Ranking nanobody variants against a YdhG-like domain-containing protein

The target was a YdhG-like domain-containing protein, with this sequence: METIQLKDPNTPPSDEVLANVLGDSYDAFDELMKTVAEPPYELLAGWNYYKDGKAWLCKVQFKKKTVFWLSVWNQYFKTAFYFTKKTKPGVMELDIDDAIKSEFDQKELTGKLIPLVINVTGKEQLKDLLTIVEYKKRLK

The starting nanobody had this sequence: QLQLVESGGGLVQAGGSLRLSCTASGSTSDMGWFRQGPGKEREFVAYIYWLERATYYADSVKGRFTISRDNAKNTLYLQMNSLKSEDTAVYYCAALPAFLSTSLVWGKGTRVTVSS

The two are predicted to dock like this:
């Protein structure tokens, strides 16, 4: 049973809160966020409570461009990248796990934006995540 | 399990207007309207991307249709103006039940028939 976490607006996501909720996945979260904050990525992360979704979410940006969204679940986190029909072929050409590409390719066409979602449980997934970050960051 | 119930379809003369409603049984993130005309594949009409705070329309309806939502009532609307015969279709409400969930949940649809 899948339930989004961090639903209390009065409990901001401190390192302690995140470690408690993410459990064994916390090391992957911590390494990802530290890595993307530094060169060559230089992304900026911001947590906010979103009243209409009733959860804290993290927006990760390069300058004014959203690179990915991050949501916290019980013992894992999700990253979501938004692509378009124009940028989808570039995703399909990335050297990343075929399972990620298969799920992305099967998304229902909803118009302009196509979400690429990864459920992250461990550090072994970070190479693929960073490959996607680099691609997204370079898009106009 | 999220359920979506559409209403407001019917028969209308070309040039007329209709407003479709879709009531969700629980919290949703993204929501949108799709349609399937006779002998055609289901197509996107209008969609709200929750995280991006962005709304998009199919070119065929832009300027004539307006999507909106009332989060307090868990209700999505589609205001359809200047209706044309090619707008005849079964209109489906679709929604993601939670943040970044994998698959859309679909309503049963409401039929709109635009007569000449």
């Amino acid at each position: 049973m899948e339930t989004i976490q961090l639903k209390d607006p009065n409990t901001p996501p401190s390192d302690e809160v995140l470690a408690n909720v993410l459990g064994d996945s916390y090391d992957a979260f911590d390494e990802l966020m530290k890595t993307v904050a530094e060169p060559p990525y230089e992304l900026l992360a911001g947590w906010n409570y979103y009243k209409d979704g009733k959860a804290w979410l993290c927006k990760v940006q390069f300058k004014k461009k959203t690179v990915f969204w991050l949501s916290v679940w019980n013992q894992y986190f999700k990253t979501a990248f938004y692509f378009t029909k124009k940028t989808k072929p570039g995703v399909m050409e990335l050297d990343i796990d075929d399972a990620i590409k298969s799920e992305f390719d099967q998304k229902e066409l909803t118009g302009k934006l196509i979400p690429l979602v990864i459920n992250v449980t461990g550090k072994e997934q970070l190479k693929d995540l960073l490959t996607i970050v680099e691609y997204k960051k370079r898009l106009k | 399990q999220l359920q979506l119930v559409e209403s407001g379809g019917g028969l209308v003369q070309a040039g007329g207007s209709l407003r479709l409603s879709c009531t969700a049984s629980g919290s949703t993130s993204d929501m949108g309207w799709f349609r399937q005309g006779p002998g055609k594949e289901r197509e996107f009409v209008a969609y709200i991307y929750w995280l991006e705070r962005a709304t998009y329309y199919a070119d065929s309806v832009k300027g004539r249709f307006t999507i909106s939502r009332d989060n307090a009532k868990n209700t999505l609307y589609l205001q359809m103006n200047s209706l044309k015969s090619e707008d005849t279709a079964v209109y489906y409400c679709a929604a993601l039940p939670a943040f970044l969930s994998t698959s859309l949940v679909w309503g049963k649809g409401t039929r709109v028939t635009v007569s000449s």

Every structure described here, and every gain, loss or lack of change, was estimated by computation rather than measured.

The first candidate made the swap D30E in the starting nanobody, which served as the initial working design. Binder Asp30 had only grazed target Tyr82. The candidate ranked lower and was set aside. The longer Glu30 formed a hydrogen bond to Tyr82, and binder Asn71 met target Asp52, but binder Tyr49 lost its packing against target Thr110 and binder Leu100 lost its backbone hydrogen bond to target Lys78. The new bond may have been outweighed by these losses elsewhere.

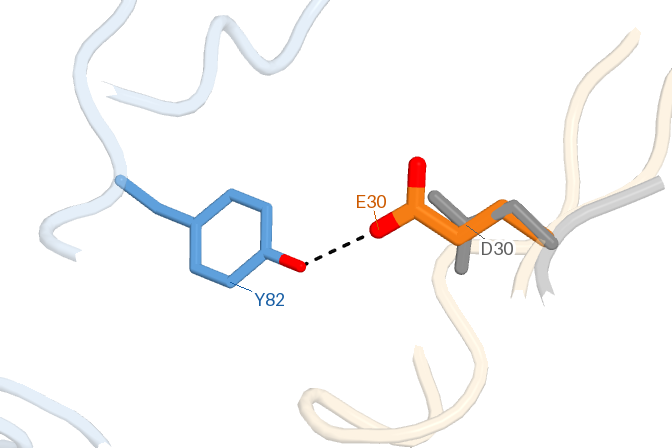
The D30E swap beside target Tyr82, with the old side chain in gray, the new one in orange and the target in blue. Throughout, dashed lines are the polar contacts of just the one model drawn; a bond that most other predictions lack is treated as absent in the text.

The second candidate combined L51V and L100E. Binder Leu51 had rested against target Trp69 and Tyr82, while Leu100 had lain against target Lys78, Ala80 and Val117 in addition to making its backbone bond. The pair was predicted to bind far worse, and no reliable bound structure emerged. Shortening one leucine and putting a charge in place of the other probably weakened two largely nonpolar contacts, although the effects could not be separated.

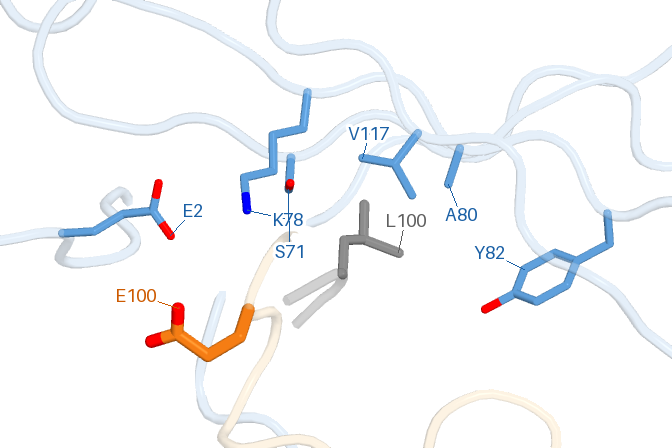
L100E, overlaid on the working design's pose, with target Lys78, Ala80, Tyr82 and Val117.

Next came E52D. Binder Glu52 had formed a hydrogen bond with target Trp69 and packed against target Tyr82 and Leu113. This candidate was inferior by the score, and its placement on the target was uncertain. Aspartate keeps the negative charge but is one methylene group shorter, which suggested that the reach of the side chain mattered here.

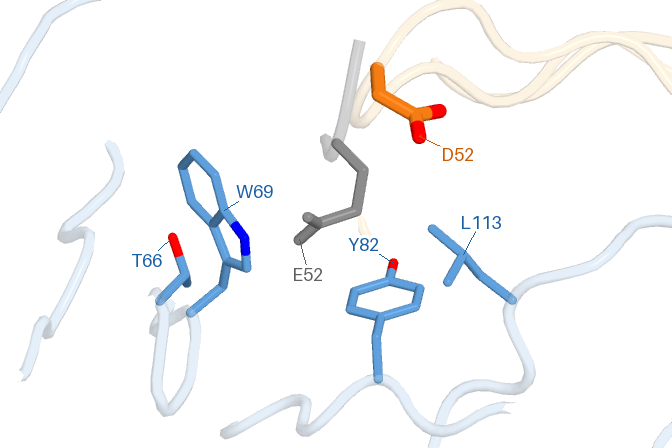
E52D among target Thr66, Trp69, Tyr82 and Leu113.

The swap F99K replaced binder Phe99, whose ring had sat against target Ile4, Gly53, Ala55 and Leu57. It ranked far lower. The complex could not be modelled with confidence, but the earlier contacts offered a likely reason: this nonpolar patch suits a flat hydrophobic ring and gives little compensation for stripping water from a charged amine.

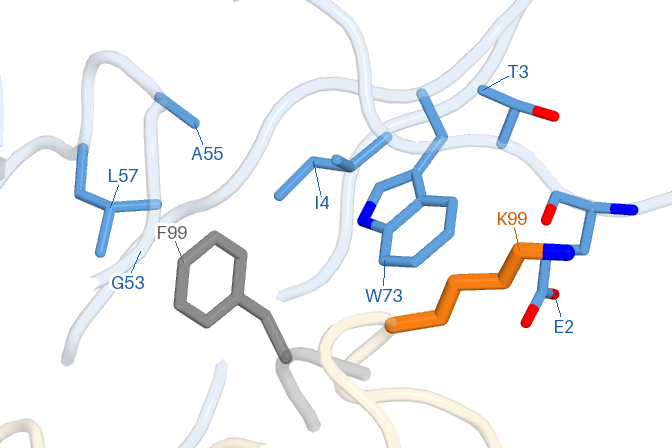
F99K, overlaid on the working design's pose, with target Ile4, Gly53, Ala55 and Leu57.

In F99Q, glutamine took the place of the same ring on the patch around target Ile4 and Leu57. Predicted binding was again much worse, with no dependable pose. Because glutamine is polar but neutral, charge alone could not account for both results, and the loss of the hydrophobic ring was the more plausible common cause.

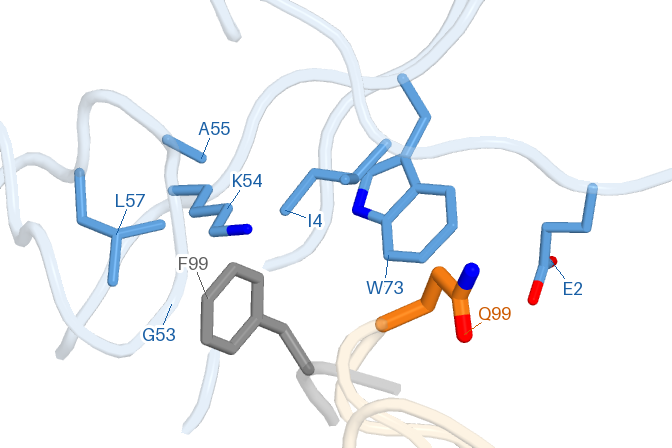
F99Q, overlaid on the working design's pose, near target Ile4, Ala55, Leu57 and Trp73.

The swap L100G removed the binder side chain that had covered target Lys78, Ala80 and Val117. It was expected to hurt greatly, and the binding geometry was left unresolved. Glycine can in principle still make the backbone hydrogen bond to Lys78, so the penalty probably came from lost packing, a more flexible loop, or both.

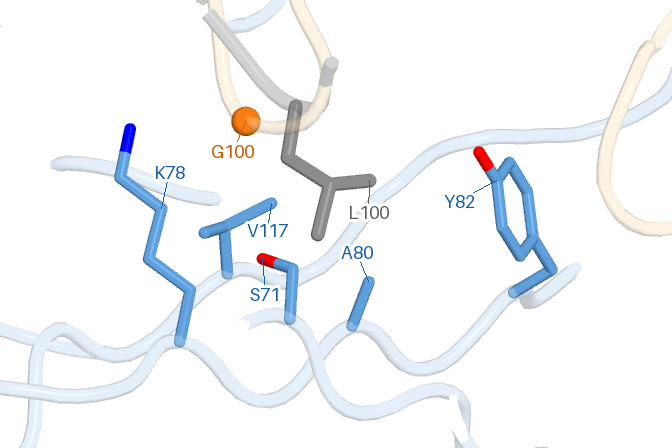
L100G facing target Ser71, Lys78, Ala80, Tyr82 and Val117.

Another candidate carried Y49H. Binder Tyr49 had packed against target Thr110 and Leu113, with hydrogen bonds to the backbone of both and a further one to Thr110. The ranking was essentially unchanged, and the working design kept its tyrosine. His49 retained only the packing against Leu113. Elsewhere, binder Leu51 traded target Tyr82 for target Leu57, which binder Trp50 no longer touched, and binder Ala98 reached target Ile4. Target Asp52 lost its salt bridge with binder Arg53 but gained a hydrogen bond from binder Asn71. These rearrangements may have offset the missing tyrosine bonds.

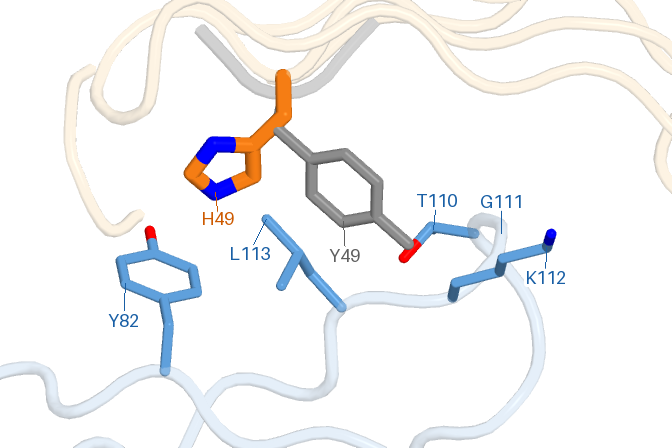
Y49H beside target Tyr82 and the stretch from Thr110 to Leu113.

The swaps F99W and S101Y were made together. Binder Phe99 had occupied the patch around target Ile4 and Leu57, whereas Ser101 had made only glancing contact with target Lys78. The candidate ranked about level with the working design and was not adopted. Trp99 lay against target Ile4, Gly53, Leu57 and Trp73. Tyr101 packed against target Pro115 and Val117, and made a hydrogen bond to target Tyr82 and a backbone hydrogen bond to target Lys107. Between them, however, binder Leu100 lost its packing against Lys78 and Ala80, so the gains and losses appeared to cancel.

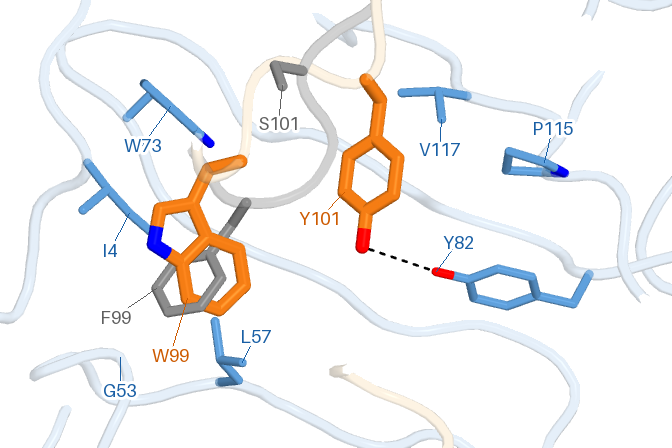
F99W and S101Y with target Ile4, Leu57, Trp73, Tyr82, Pro115 and Val117.

The next candidate paired R53K with Y56L. Binder Arg53 had formed the salt bridge with target Asp52, and Tyr56 had leaned on target Lys112 and Leu113. The result was far inferior by the score and gave no trustworthy contacts. Lysine preserves the charge of arginine but not its broad hydrogen-bonding group, and leucine lacks the flat face of tyrosine. Either difference could have been responsible.

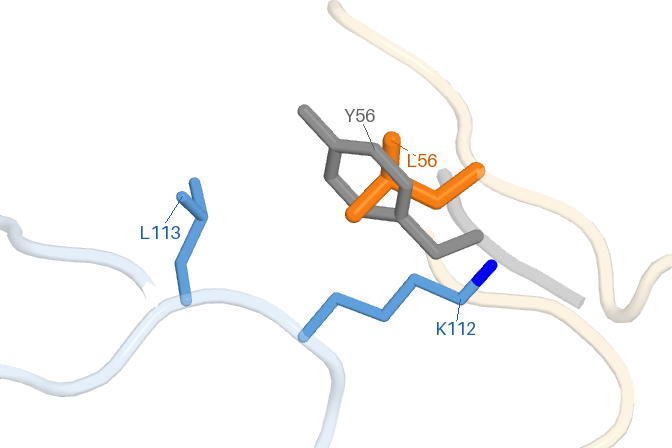
Y56L next to target Lys112 and Leu113.

Y49P and L100V altered the binder tyrosine that had held target Thr110 and Leu113, along with the leucine over target Lys78, Ala80 and Val117. Together they ranked much lower, and the nanobody could not be placed reliably. Proline may have distorted the local backbone, and the shorter valine may have fallen short of the target surface, but neither swap was tried alone.

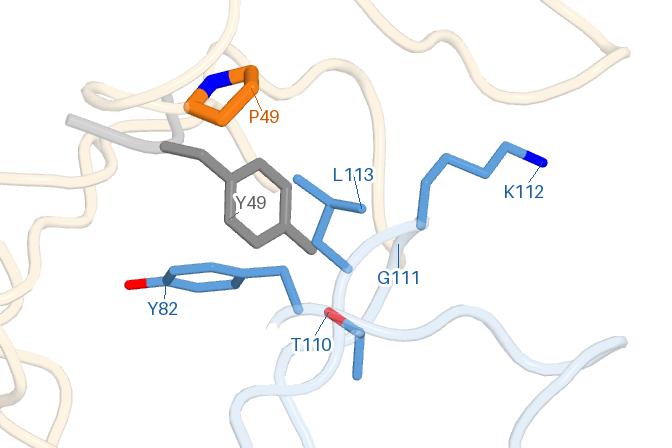
Y49P near target Tyr82, Thr110, Gly111, Lys112 and Leu113.

The pair F99Y and S101W again changed the binder ring beside target Ile4 and Leu57 and the serine that had skimmed target Lys78. This candidate was predicted to bind far worse, without a well-defined complex. Since Trp99 with Tyr101 had been tolerated, aromatic character at both positions was evidently not enough. A hydroxyl on the nonpolar patch or an oversized indole at position 101 were both possible causes.

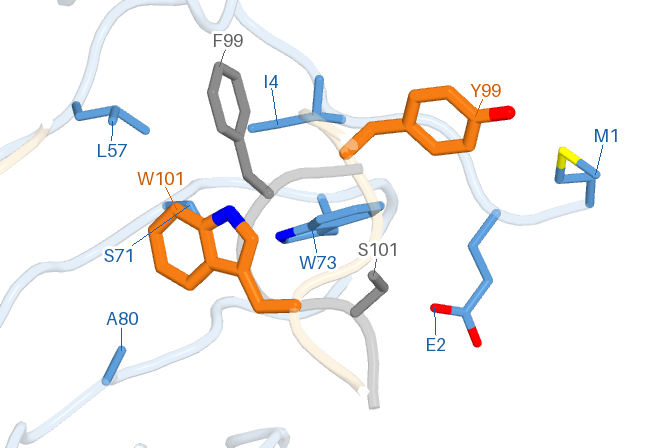
F99Y and S101W with target Ile4, Leu57, Ser71, Trp73 and Ala80.

E52Q was then combined with L100W. Binder Glu52 had bonded to target Trp69, and Leu100 had fitted against target Lys78, Ala80 and Val117. The candidate ranked far below the working design, and its modelled pose was too uncertain to interpret. The neutral amide might have been a poorer partner for Trp69, or tryptophan might have been too large for the leucine's site.

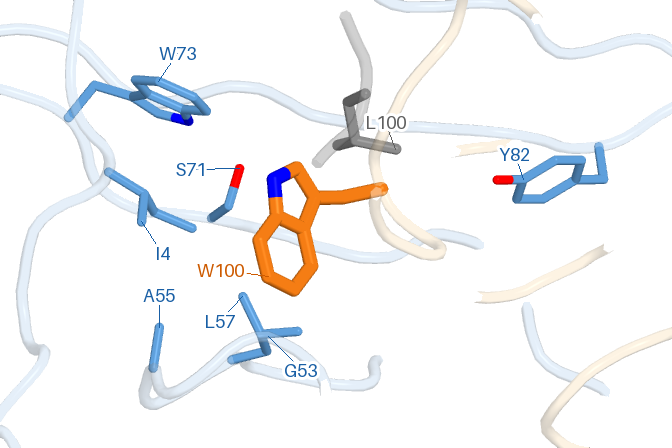
L100W with target Ile4, Leu57, Ser71, Trp73 and Tyr82.

The single swap R53Y replaced the binder arginine that had paired with target Asp52. It was expected to hurt severely, and no convincing bound arrangement was found. Loss of the salt bridge was an incomplete explanation, because the Y49H candidate had lost it too without dropping in rank. The rigid ring may itself have been hard to accommodate, but the contacts did not settle the matter.

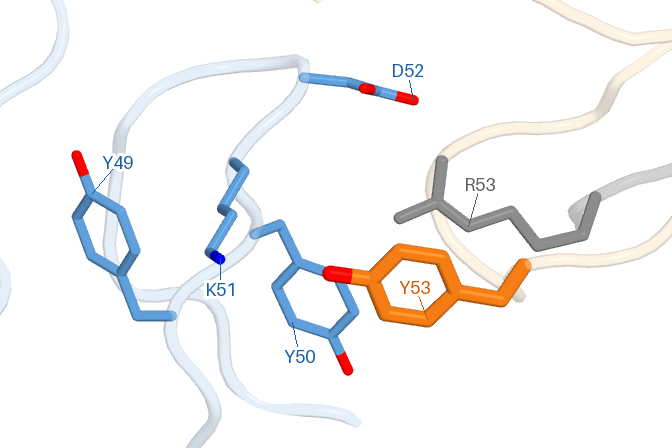
R53Y near target Tyr49, Tyr50, Lys51 and Asp52.

F99D put a short acidic side chain where binder Phe99 had met target Ile4, Gly53, Ala55 and Leu57. The candidate ranked lower and lacked a reliable pose. The direction agreed with the lysine and glutamine results, pointing again to a site that disfavors polar groups. Nothing in the contacts explained why aspartate cost less than those two.

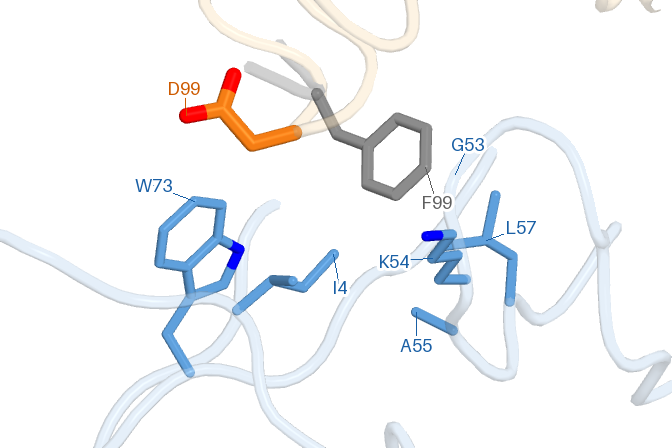
F99D beside target Ile4, Gly53, Ala55 and Leu57.

The swap W50V changed binder Trp50, which had packed against target Tyr50, Asp52, Gly53 and Leu57 and formed a hydrogen bond to Asp52. This candidate was predicted to bind far better and became the working design. Val50 touched only Asp52. Around it, binder Leu51 gained target Tyr50 and gave up target Tyr82, binder Tyr49 took up contact with Tyr82, and binder Ser27 reached target Lys54. The salt bridge from binder Arg53 disappeared. The bulky indole, for all its contacts, may have kept its neighbors from settling against the target, a reminder that a residue touching many others need not be the best fit.

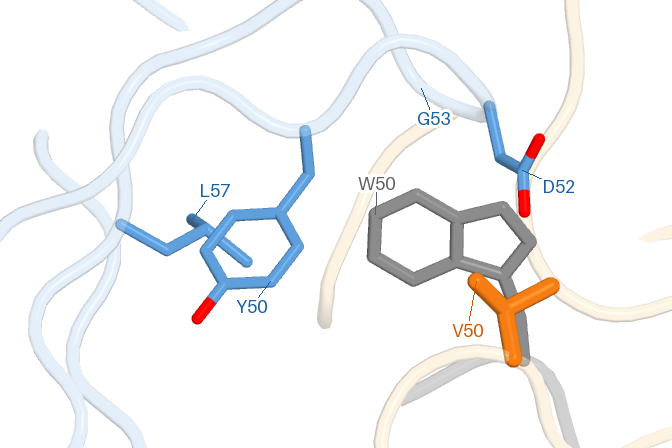
W50V facing target Tyr50, Asp52, Gly53 and Leu57.

With Val50 in place, D30K and L51W were introduced together. Binder Asp30 had lain at the fringe of target Tyr82, and Leu51 had nestled among target Tyr50, Leu57 and Trp69. The candidate was much inferior by the score, with no credible pose, and was dropped. Tryptophan may have overfilled the leucine's site, although an effect of the charge reversal at position 30 could not be excluded.

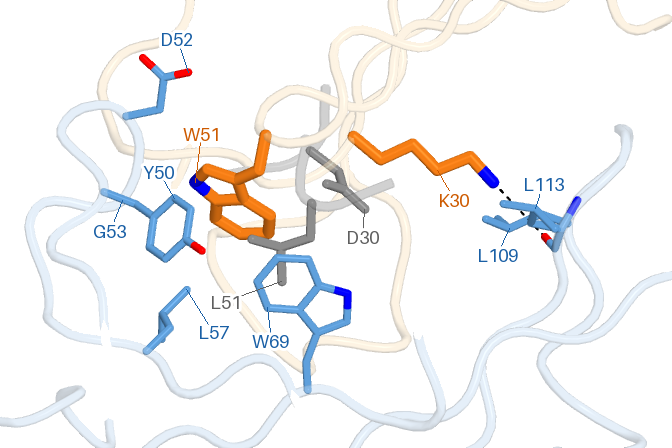
L51W and D30K with target Tyr50, Asp52, Leu57, Trp69 and Leu113.

Another pair, D30I and F99S, was also built on the Val50 design. Binder Asp30 had scarcely met target Tyr82, while Phe99 had touched target Tyr50 as well as Ile4, Gly53, Ala55 and Leu57. Predicted binding was far worse, and the new contacts could not be assigned. A small polar residue at position 99 was the likelier cause, given the single swaps made there, but Ile30 may have contributed.

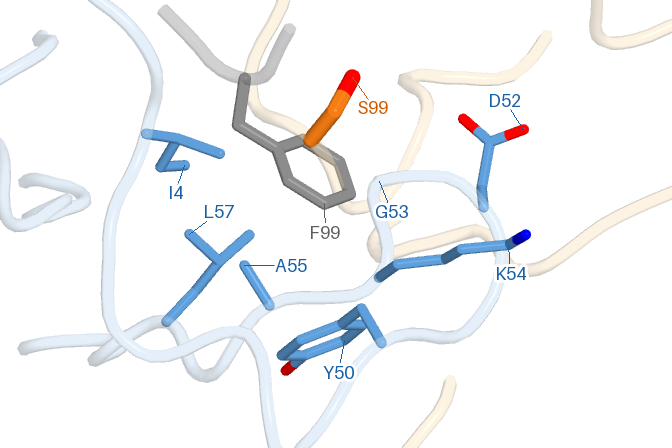
F99S among target Ile4, Tyr50, Gly53, Ala55 and Leu57.

The swaps T28Y and L100F came next. Binder Thr28 had only brushed target Asp52 and Gly53. Leu100 had by now packed against target Trp69, Leu70, Ser71, Lys78 and Ala80, with its backbone hydrogen bond to Lys78. The candidate ranked higher, and both swaps entered the working design. Tyr28 remained as peripheral as the threonine, whereas Phe100 kept the backbone bond and lay against target Trp69, Ala80, Tyr82 and Val117. Binder Tyr49 added a hydrogen bond to the backbone of target Gly111, and binder Arg69 formed a salt bridge with target Asp52, while binder Thr102 lost a hydrogen bond to Lys78. A phenyl ring plausibly suited the aromatic and aliphatic surroundings of position 100, but the gain could be credited only to the pair.

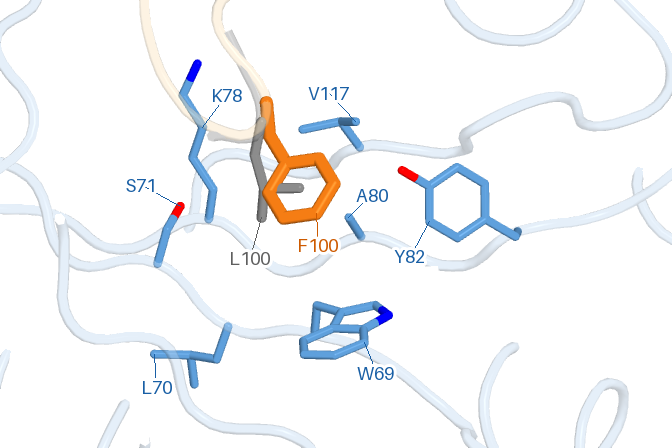
L100F with target Trp69, Lys78, Ala80, Tyr82 and Val117.

The best design overall carried T28Y, W50V and L100F, ranked far higher than the starting nanobody and had a confidently predicted interface. Its sequence was: QLQLVESGGGLVQAGGSLRLSCTASGSYSDMGWFRQGPGKEREFVAYIYVLERATYYADSVKGRFTISRDNAKNTLYLQMNSLKSEDTAVYYCAALPAFFSTSLVWGKGTRVTVSS

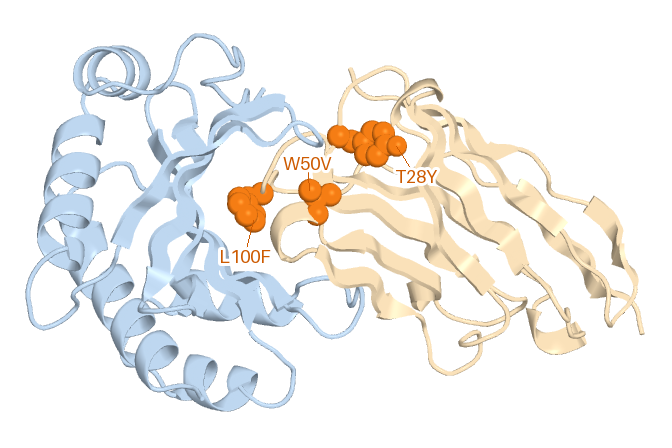
The whole final complex, with the target in pale blue, the binder in pale orange and the side chains that differ from the start as orange spheres.

Taken together, the predictions favored hydrophobic side chains of well-matched size against the target's strands and adjoining loops. Binder Phe99 covered target Ile4, Tyr50, Gly53 and Leu57, and binder Leu51 met target Tyr50, Leu57 and Trp69. Position 100 suited leucine or, in the company of Tyr28, phenylalanine, which covered target Trp69, Ala80, Tyr82 and Val117 while keeping a backbone hydrogen bond to Lys78. At binder position 50, compact valine was strongly preferred to tryptophan.

Around this core, the predictions favored the reach of glutamate at binder position 52 for bonding to target Trp69. Binder Phe34, Phe44, Tyr47, Tyr49 and Tyr56 presented an aromatic surface to the target loop from Thr110 to Leu113, with histidine tolerated at position 49. The single swaps argued against polar or charged residues at binder position 99, glycine at 100, aspartate at 52, tyrosine at 53 and glutamate at 30. Less certainly, because they appeared only in paired swaps, the predictions also disfavored proline at 49, valine or tryptophan at 51, leucine at 56, and glutamate, valine or tryptophan at 100.